A phenylalanine at the end of a helix is the landmark of this site on ribonuclease VapC. An 84-residue minibinder meets both its aromatic ring and its backbone. All structures and binding effects described here come from prediction rather than measurement.

Target sequence: MRAFLDSNILAYAFGIDPRSATAFKLVEDGGVISTQSLNELANVPRRKHRLAWDDVRRAVRDVIVRCPAIITLTVDLHHLGLRLADRYTLSVYDGMIAAAAVIGGCDTLYSEDMHHGLVIDGRVRILDPFAPV

Starting binder: MEKIIEFEGTASAKISEGPFGFLAKLENNKLIDYDGKEYKITEAKLIKKMEDGFYLFKVKLEGKDKEYYILVRVKDDFKFKEVQ

In silico complex, binder last:
Amino acid sequence: MRAFLDSNILAYAFGIDPRSATAFKLVEDGGVISTQSLNELANVPRRKHRLAWDDVRRAVRDVIVRCPAIITLTVDLHHLGLRLADRYTLSVYDGMIAAAAVIGGCDTLYSEDMHHGLVIDGRVRILDPFAPV
Amino acid sequence: MEKIIEFEGTASAKISEGPFGFLAKLENNKLIDYDGKEYKITEAKLIKKMEDGFYLFKVKLEGKDKEYYILVRVKDDFKFKEVQ
Repeated sequence: MRAFLDSNILAYAFGIDPRSATAFKLVEDGGVISTQSLNELANVPRRKHRLAWDDVRRAVRDVIVRCPAIITLTVDLHHLGLRLADRYTLSVYDGMIAAAAVIGGCDTLYSEDMHHGLVIDGRVRILDPFAPV
Repeated sequence: MEKIIEFEGTASAKISEGPFGFLAKLENNKLIDYDGKEYKITEAKLIKKMEDGFYLFKVKLEGKDKEYYILVRVKDDFKFKEVQ
């Protein structure tokens, strides 16, 4: 139905990592993301690789073109995120990701770093798209 | 030097020359980015067939001195063949 893409998925889509093909497919098929996903996509290449701002902006624009369903972080989302973090023993940031996926009406949350197979509120299944089948 | 591969049809592609790249449409031997800027492919070499219908090529672009990697997702009307 609908899949939420964690920011690491977005970063892999633009790299030359072996995971790039899987990540590119997920981005090309269009998923739900949040404004925090875009922030994280922009931050890592600036901080770690010192990419030119034009390259960062192009990557962000390309993601927006492919993933136009973008969840804005609101205070209500933040409250839900803290409740999910408490309930499922997530970090604060993972709680916000899970909350965005729930609010976005997703049935799947693709993330390499979260607990593969965990189901949030009986609705959102967390999957590592790179895990062996 | 002879061209090794020619492309026919359309596909989705990701172009990389460093830690980040960009997305484009591949139409025949031309990449078209999301701003509509066109990059003509003058040489192409297949590096690797990947899972799920993906192919990795190394290419040269007209007016550019360096080589680029493109990751292509094959679709129904896209083909490539060796030319010698």

That landmark, target Phe14, forms a nonpolar patch with target Phe24, covered by binder Lys14 and Leu23. Nearby, the binder loop carrying Pro19 and Phe20 reaches target Leu41, Pro45, His49, Leu51 and Ala59. Salt bridges join binder Arg73 and Lys75 to target Glu28, and binder Asp35 to target Arg61. Every substitution is made in the binder and judged against the reference, the best design at that point.

## Step 1: Lys64→Asp

Computed scoring places Lys64→Asp above the starting design. Neither side chain at this loop position holds a lasting contact with the target, so the contacts do not explain why reversing the charge helps. Asp64 is carried forward.

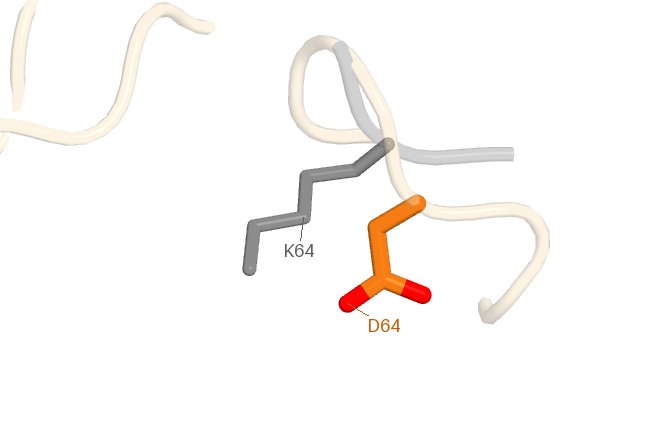
Lys64→Asp, with the old side chain gray and the new one orange; target residues, blue in close-ups, are too distant to appear here. In every panel, a dashed line is a polar contact in that particular model; some don't hold up in repeat predictions, and the text doesn't count them.

## Step 2: Ser16→Val

The predicted grip of the Ser16→Val variant loosens sharply. Serine hydrogen-bonds to the backbone of target Phe14 and rests against target Ile16, whereas the valine variant has no reliable bound arrangement. Valine lacks the hydroxyl, and its branched side chain may crowd the target backbone. Ser16 stays.

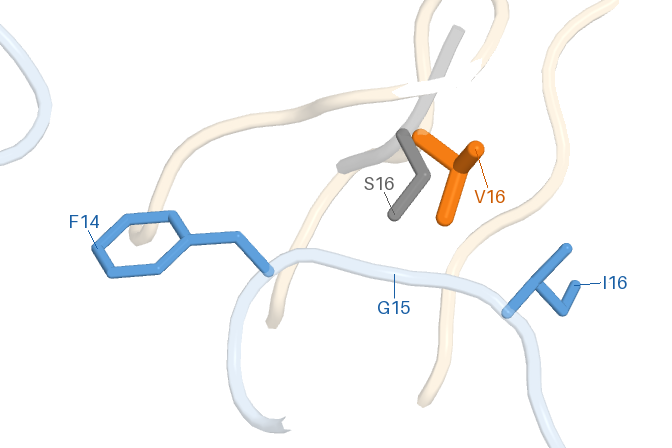
Ser16→Val beside target Phe14, Gly15 and Ile16.

## Step 3: Tyr69→Val

Tyr69→Val is predicted to be roughly neutral for binding. Tyrosine's contact with target Ile16 disappears, while binder Gly21 gains a backbone hydrogen bond to target Phe14 and binder Lys75 a salt bridge to target Asp29. Gains and losses may offset each other. The reference is unchanged.

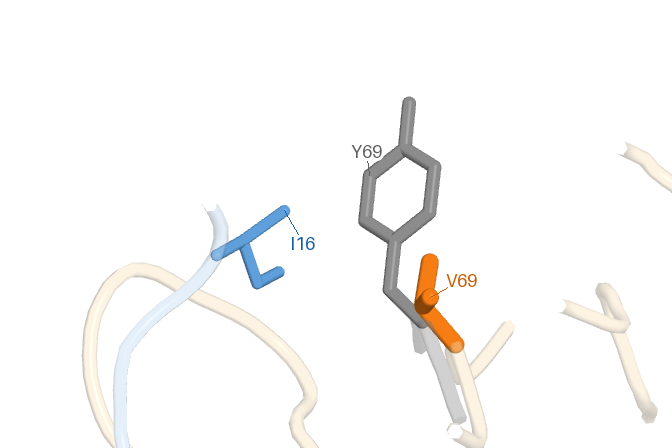
Tyr69→Val beside target Ile16.

## Step 4: Ala13→Asp

Ala13→Asp is highly unfavorable for modelled binding. This strand alanine only grazes target Phe24, yet with aspartate the binder cannot be placed with confidence. A charge may be poorly tolerated near the aromatic patch, or may disturb the binder's own sheet. Alanine is kept.

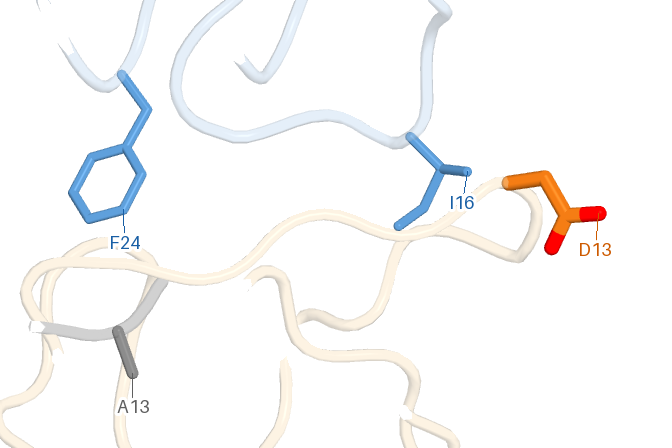
Ala13→Asp laid onto the earlier design's pose, with target Ile16 and Phe24.

## Step 5: Leu23→Met

Leu23→Met is expected to leave the design a stronger binder. Methionine preserves leucine's contacts with target Phe14, Phe24 and Asp62, including the backbone hydrogen bond to Asp62, and also reaches target Val27. Its longer, flexible side chain probably fills this nonpolar surface more completely. Met23 joins Asp64 in the reference.

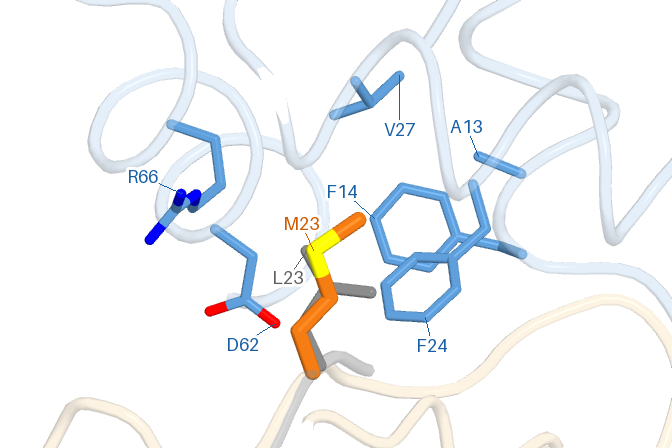
Leu23→Met among target Phe14, Phe24, Val27 and Asp62.

## Step 6: Phe22→Met

Under Phe22→Met, the computed interface becomes much weaker. Both side chains lie against target Arg58, but hydrogen bonds from binder Tyr39 to that arginine and from binder Ser16 to target Phe14 are lost. A flat aromatic ring may support arginine in a way that a flexible chain cannot. Phe22 remains.

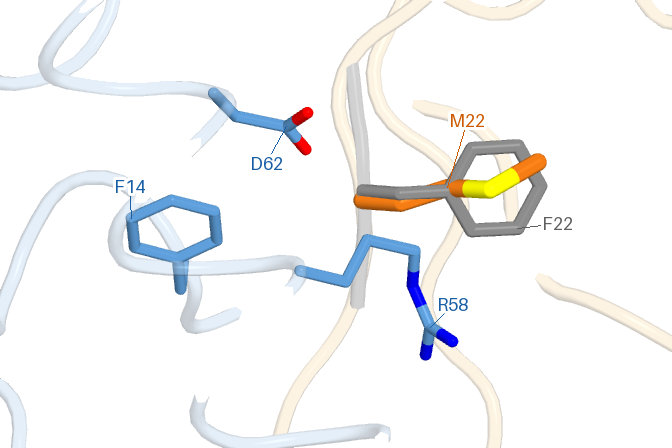
Phe22→Met with target Phe14, Arg58 and Asp62.

## Step 7: Phe20→Met

The prediction places Phe20→Met about level with the reference. Phenylalanine touches target Phe14, Leu41, Leu51 and Ala59; methionine retains only Ala59 but finds target Val44. This hydrophobic region seems to accept more than one nonpolar shape. With no clear gain, the reference keeps Phe20.

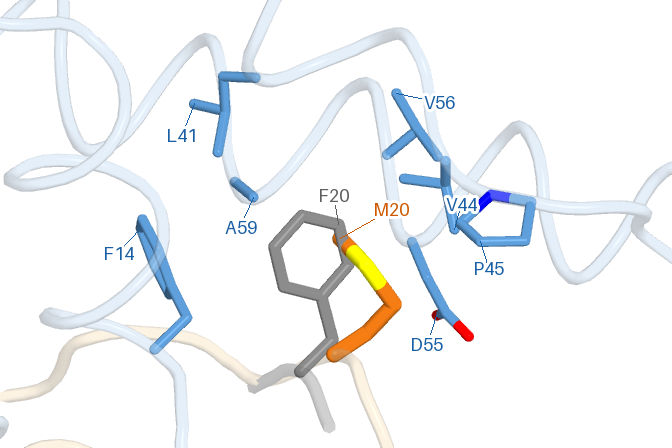
Phe20→Met among target Phe14, Leu41, Val44, Pro45 and Ala59.

## Step 8: Phe54→Leu

With Phe54→Leu, the modelled grip on the target loosens. The ring spans target Ala21, Phe24 and Lys25, while leucine reaches only Ala21. Binder Tyr69 also parts from target Ile16, and binder Phe20 from target Leu41, so the cost may lie in a wider shift of the interface. The substitution is dropped.

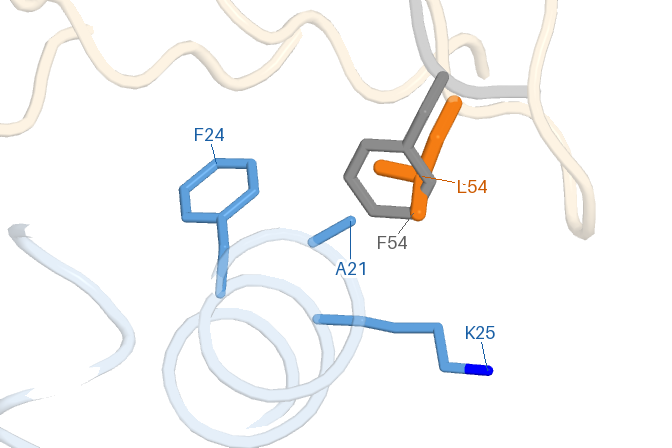
Phe54→Leu against target Ala21, Phe24 and Lys25.

## Step 9: Phe22→Gln

Applied to this binder, Phe22→Gln is predicted to be very detrimental. Glutamine stays against target Arg58 and even hydrogen-bonds to it, but binder Tyr39 and Ser16 lose their hydrogen bonds, as in step 6. A new polar contact apparently cannot replace the aromatic face, and the reference stands.

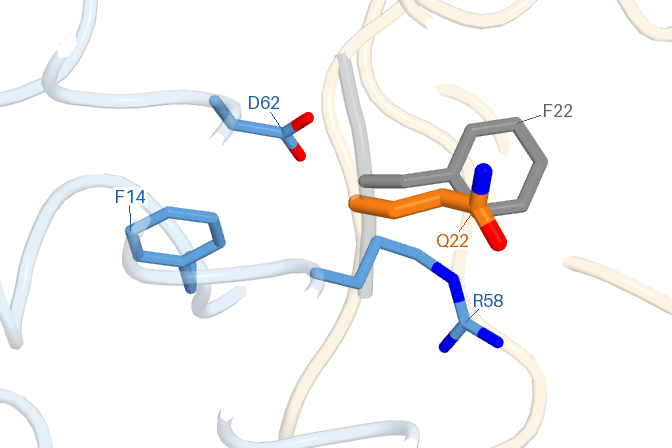
Phe22→Gln with target Phe14, Arg58 and Asp62.

## Step 10: Pro19→Leu

Pro19→Leu is unfavorable for computed binding. Proline nestles against target His49 and Leu51, whereas leucine merely brushes target Phe14, Gly15 and His49. Because proline restricts the backbone, it may hold this loop in a shape that fits the target. Pro19 is retained.

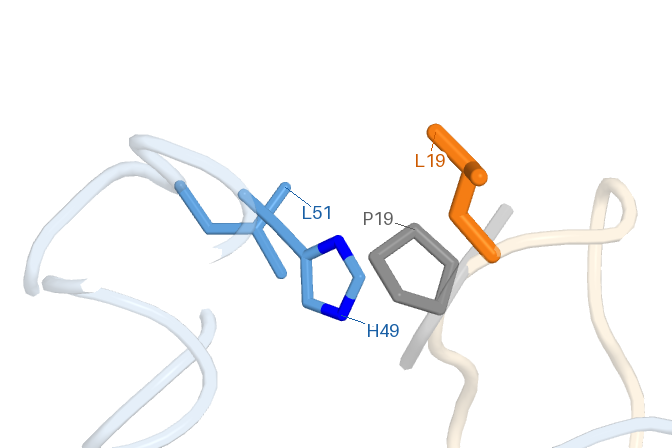
Pro19→Leu near target His49 and Leu51.

## Step 11: Phe54→Val

Phe54→Val is expected to give about an equally good binder. Like leucine, valine keeps target Ala21 and gives up target Phe24 and Lys25, so those losses alone cannot explain step 8. Here binder Asp52 gains a hydrogen bond to target Thr22, which may compensate. The reference keeps Phe54.

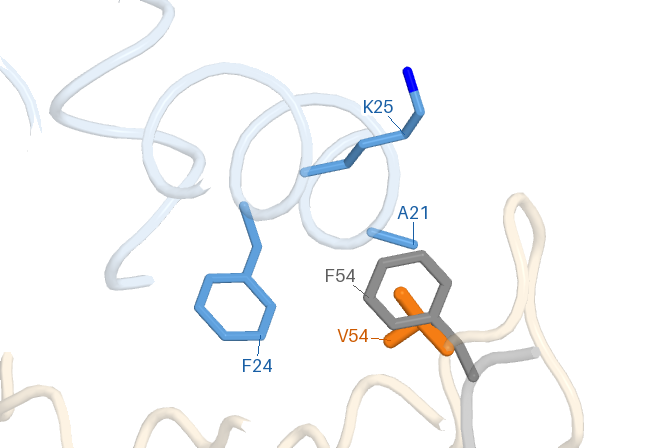
Phe54→Val against target Ala21, Phe24 and Lys25.

## Step 12: Phe22→Asp

Under Phe22→Asp, the predicted interface weakens greatly. Aspartate could in principle pair with target Arg58, where the ring lay, yet no dependable complex emerges and the substitution is discarded. Nonpolar, polar and acidic replacements have all fared badly, suggesting that the ring itself matters.

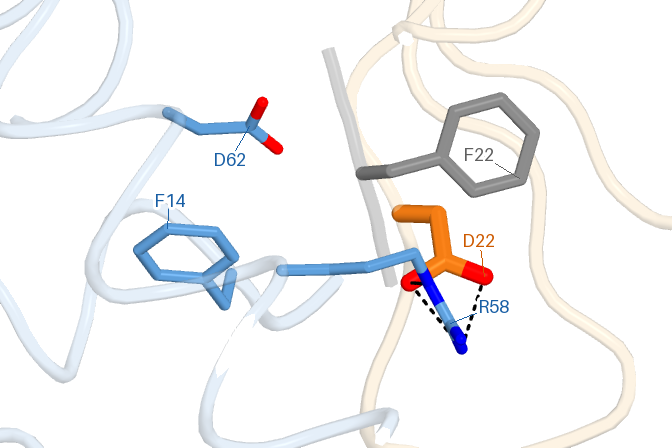
Phe22→Asp with target Phe14, Arg58 and Asp62.

## Step 13: Lys14→Glu

Computed scoring puts Lys14→Glu far below the reference. Lysine lies across target Ala13, Phe14 and Phe24 and hydrogen-bonds to the backbone of target Gly15. The glutamate variant finds no convincing position, perhaps because its shorter chain brings a negative charge close to the aromatic rings and backbone carbonyls. It is not adopted.

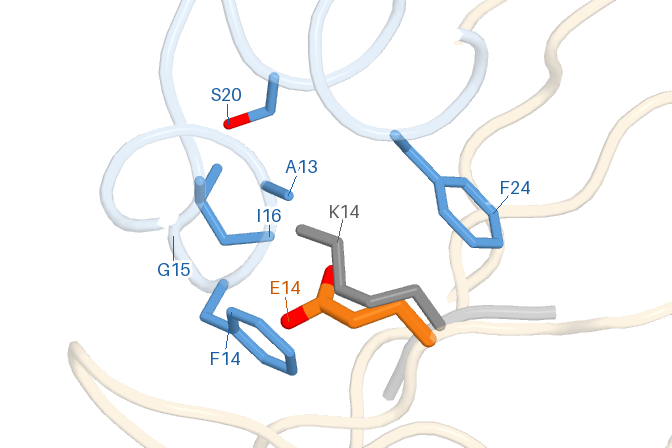
Lys14→Glu among target Ala13, Phe14, Gly15 and Phe24.

## Step 14: Ala13→Glu

The modelled grip of the Ala13→Glu variant loosens severely. Alanine's light touch on target Phe24 again gives way to an uncertain placement of the whole binder. The agreement with aspartate suggests that extra bulk, negative charge or both are unwelcome here. Alanine stays.

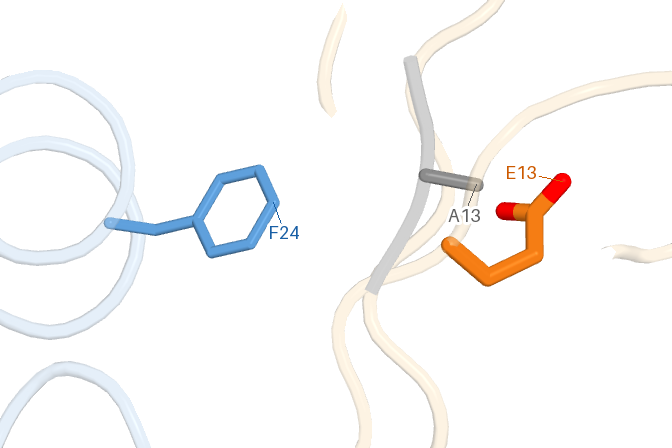
Ala13→Glu beside target Phe24.

## Step 15: Asp35→Glu

Asp35→Glu is predicted to be detrimental to binding. The salt bridge with target Arg61 survives, but the neighboring binder Tyr34 loses contact with target Asp62 and Arg66. Accommodating the extra methylene group may displace the loop, even though the charge is conserved. Asp35 is kept.

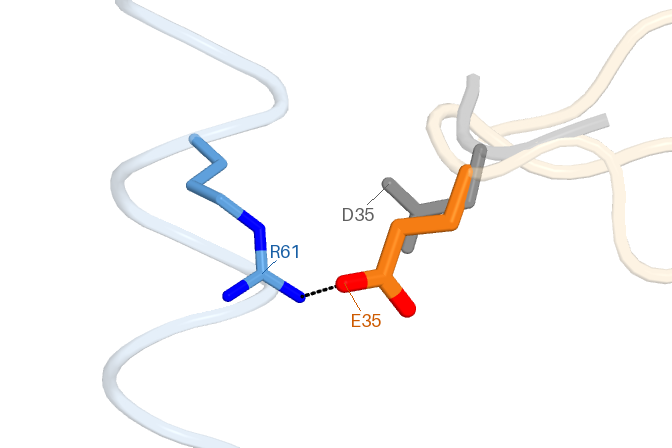
Asp35→Glu opposite target Arg61.

## Step 16: Ser16→Val + Phe54→Asp

Ser16→Val + Phe54→Asp is strongly unfavorable for predicted binding. The original residues meet target Phe14 and Ile16 and the helix around target Phe24, but the variant yields no trustworthy complex. Ser16→Val did this alone, so the effect of Asp54 cannot be separated. Neither is retained.

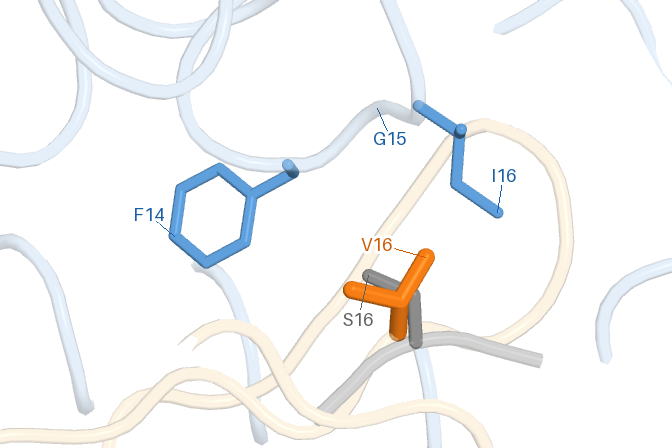
Ser16→Val, from the paired substitution, with target Phe14, Gly15 and Ile16.

## Step 17: Pro19→Ser + Phe54→Ala

Pro19→Ser + Phe54→Ala is expected to leave a much weaker binder. Serine abandons target His49 and Leu51 and only skims target Phe14, while alanine keeps just a trace of contact with target Ala21. Reduced packing at both places plausibly contributes, although their shares are unknown. The reference is unchanged.

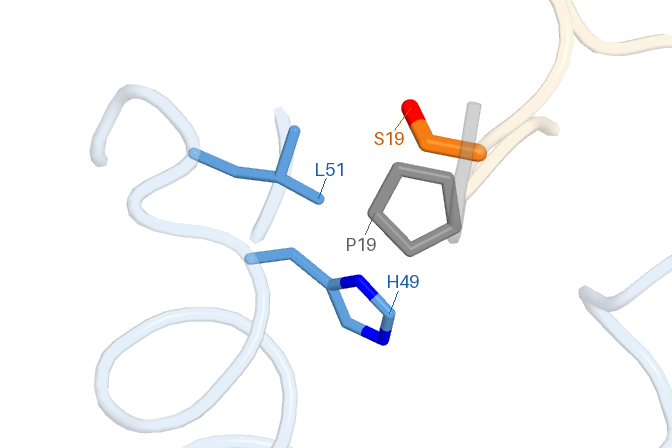
Pro19→Ser, from the paired substitution, near target His49 and Leu51.

## Step 18: Lys14→Val + Phe80→Tyr

Under Lys14→Val + Phe80→Tyr, the computed interface becomes stronger. Valine keeps target Phe14 and Phe24 while giving up lysine's contacts with target Ala13 and Gly15. Binder Ser12 and Arg73 now meet target Phe24 as binder Leu71 leaves it. Binder Gly21 gains a backbone hydrogen bond to target Phe14, and binder Ser16 loses its own.

Valine favors strands and offers an uncharged surface to the rings, which may explain the gain. Binder position 80 has no persistent target contact before or after, but neither substitution is tried alone, so the credit belongs to the pair. Both are carried forward.

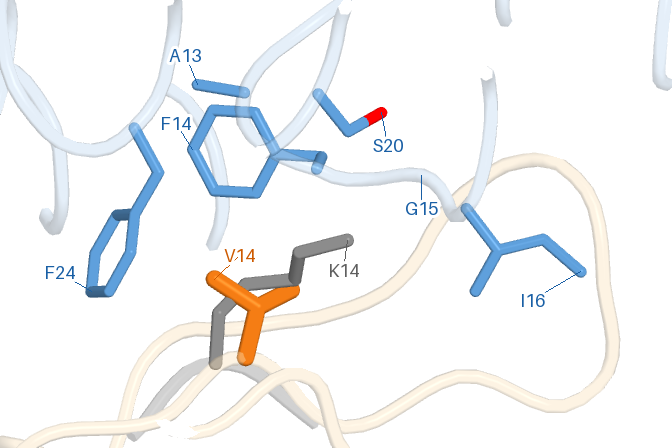
Lys14→Val among target Ala13, Phe14, Gly15 and Phe24.

## The resulting design

The best design overall carries Lys14→Val + Leu23→Met + Lys64→Asp + Phe80→Tyr. It is predicted to bind far better than the starting design, and its interface is modelled with confidence.

Final binder: MEKIIEFEGTASAVISEGPFGFMAKLENNKLIDYDGKEYKITEAKLIKKMEDGFYLFKVKLEGDDKEYYILVRVKDDFKYKEVQ

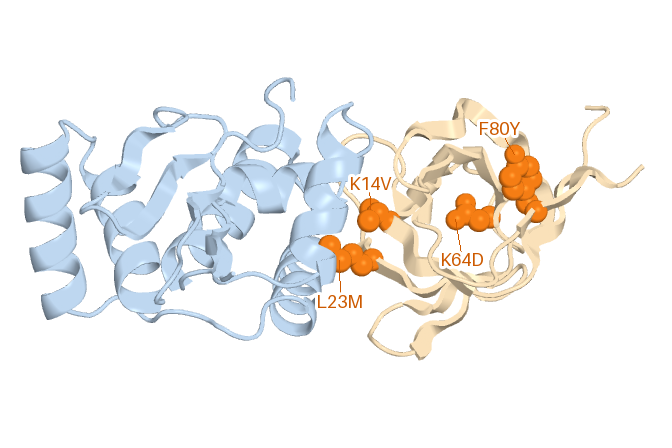
The whole final complex, with the target pale blue, the binder pale orange and the side chains that differ from the start as orange spheres.

## What the target wants

At the center, the predictions favor nonpolar cover for target Phe14 and Phe24. Methionine at binder position 23 extends that cover to target Val27, and valine suits binder position 14, at least alongside Tyr80. Target Arg58 is best served by the aromatic ring of binder Phe22. In the adjoining binder loop, they favor proline at 19 and accept either phenylalanine or methionine at 20.

Around this center, the favored design sets binder Arg73 and Lys75 against the acidic patch at target Glu28 and Asp29, and binder Tyr34 along the helix bearing target Asp62, though none of these is varied. Aspartate is preferred to glutamate at binder position 35, opposite target Arg61. Binder position 54 does about equally well with phenylalanine or valine but worse with leucine, so size alone is a poor guide. Binder Asp64 helps without an evident contact.

The predictions argue against acidic residues at binder positions 13, 14 and 22, and against valine in place of binder Ser16. That serine's hydrogen bond is absent from the best design, so its small size may matter more. Like binder Ala13, it shows that a residue with little target contact can still be costly to replace.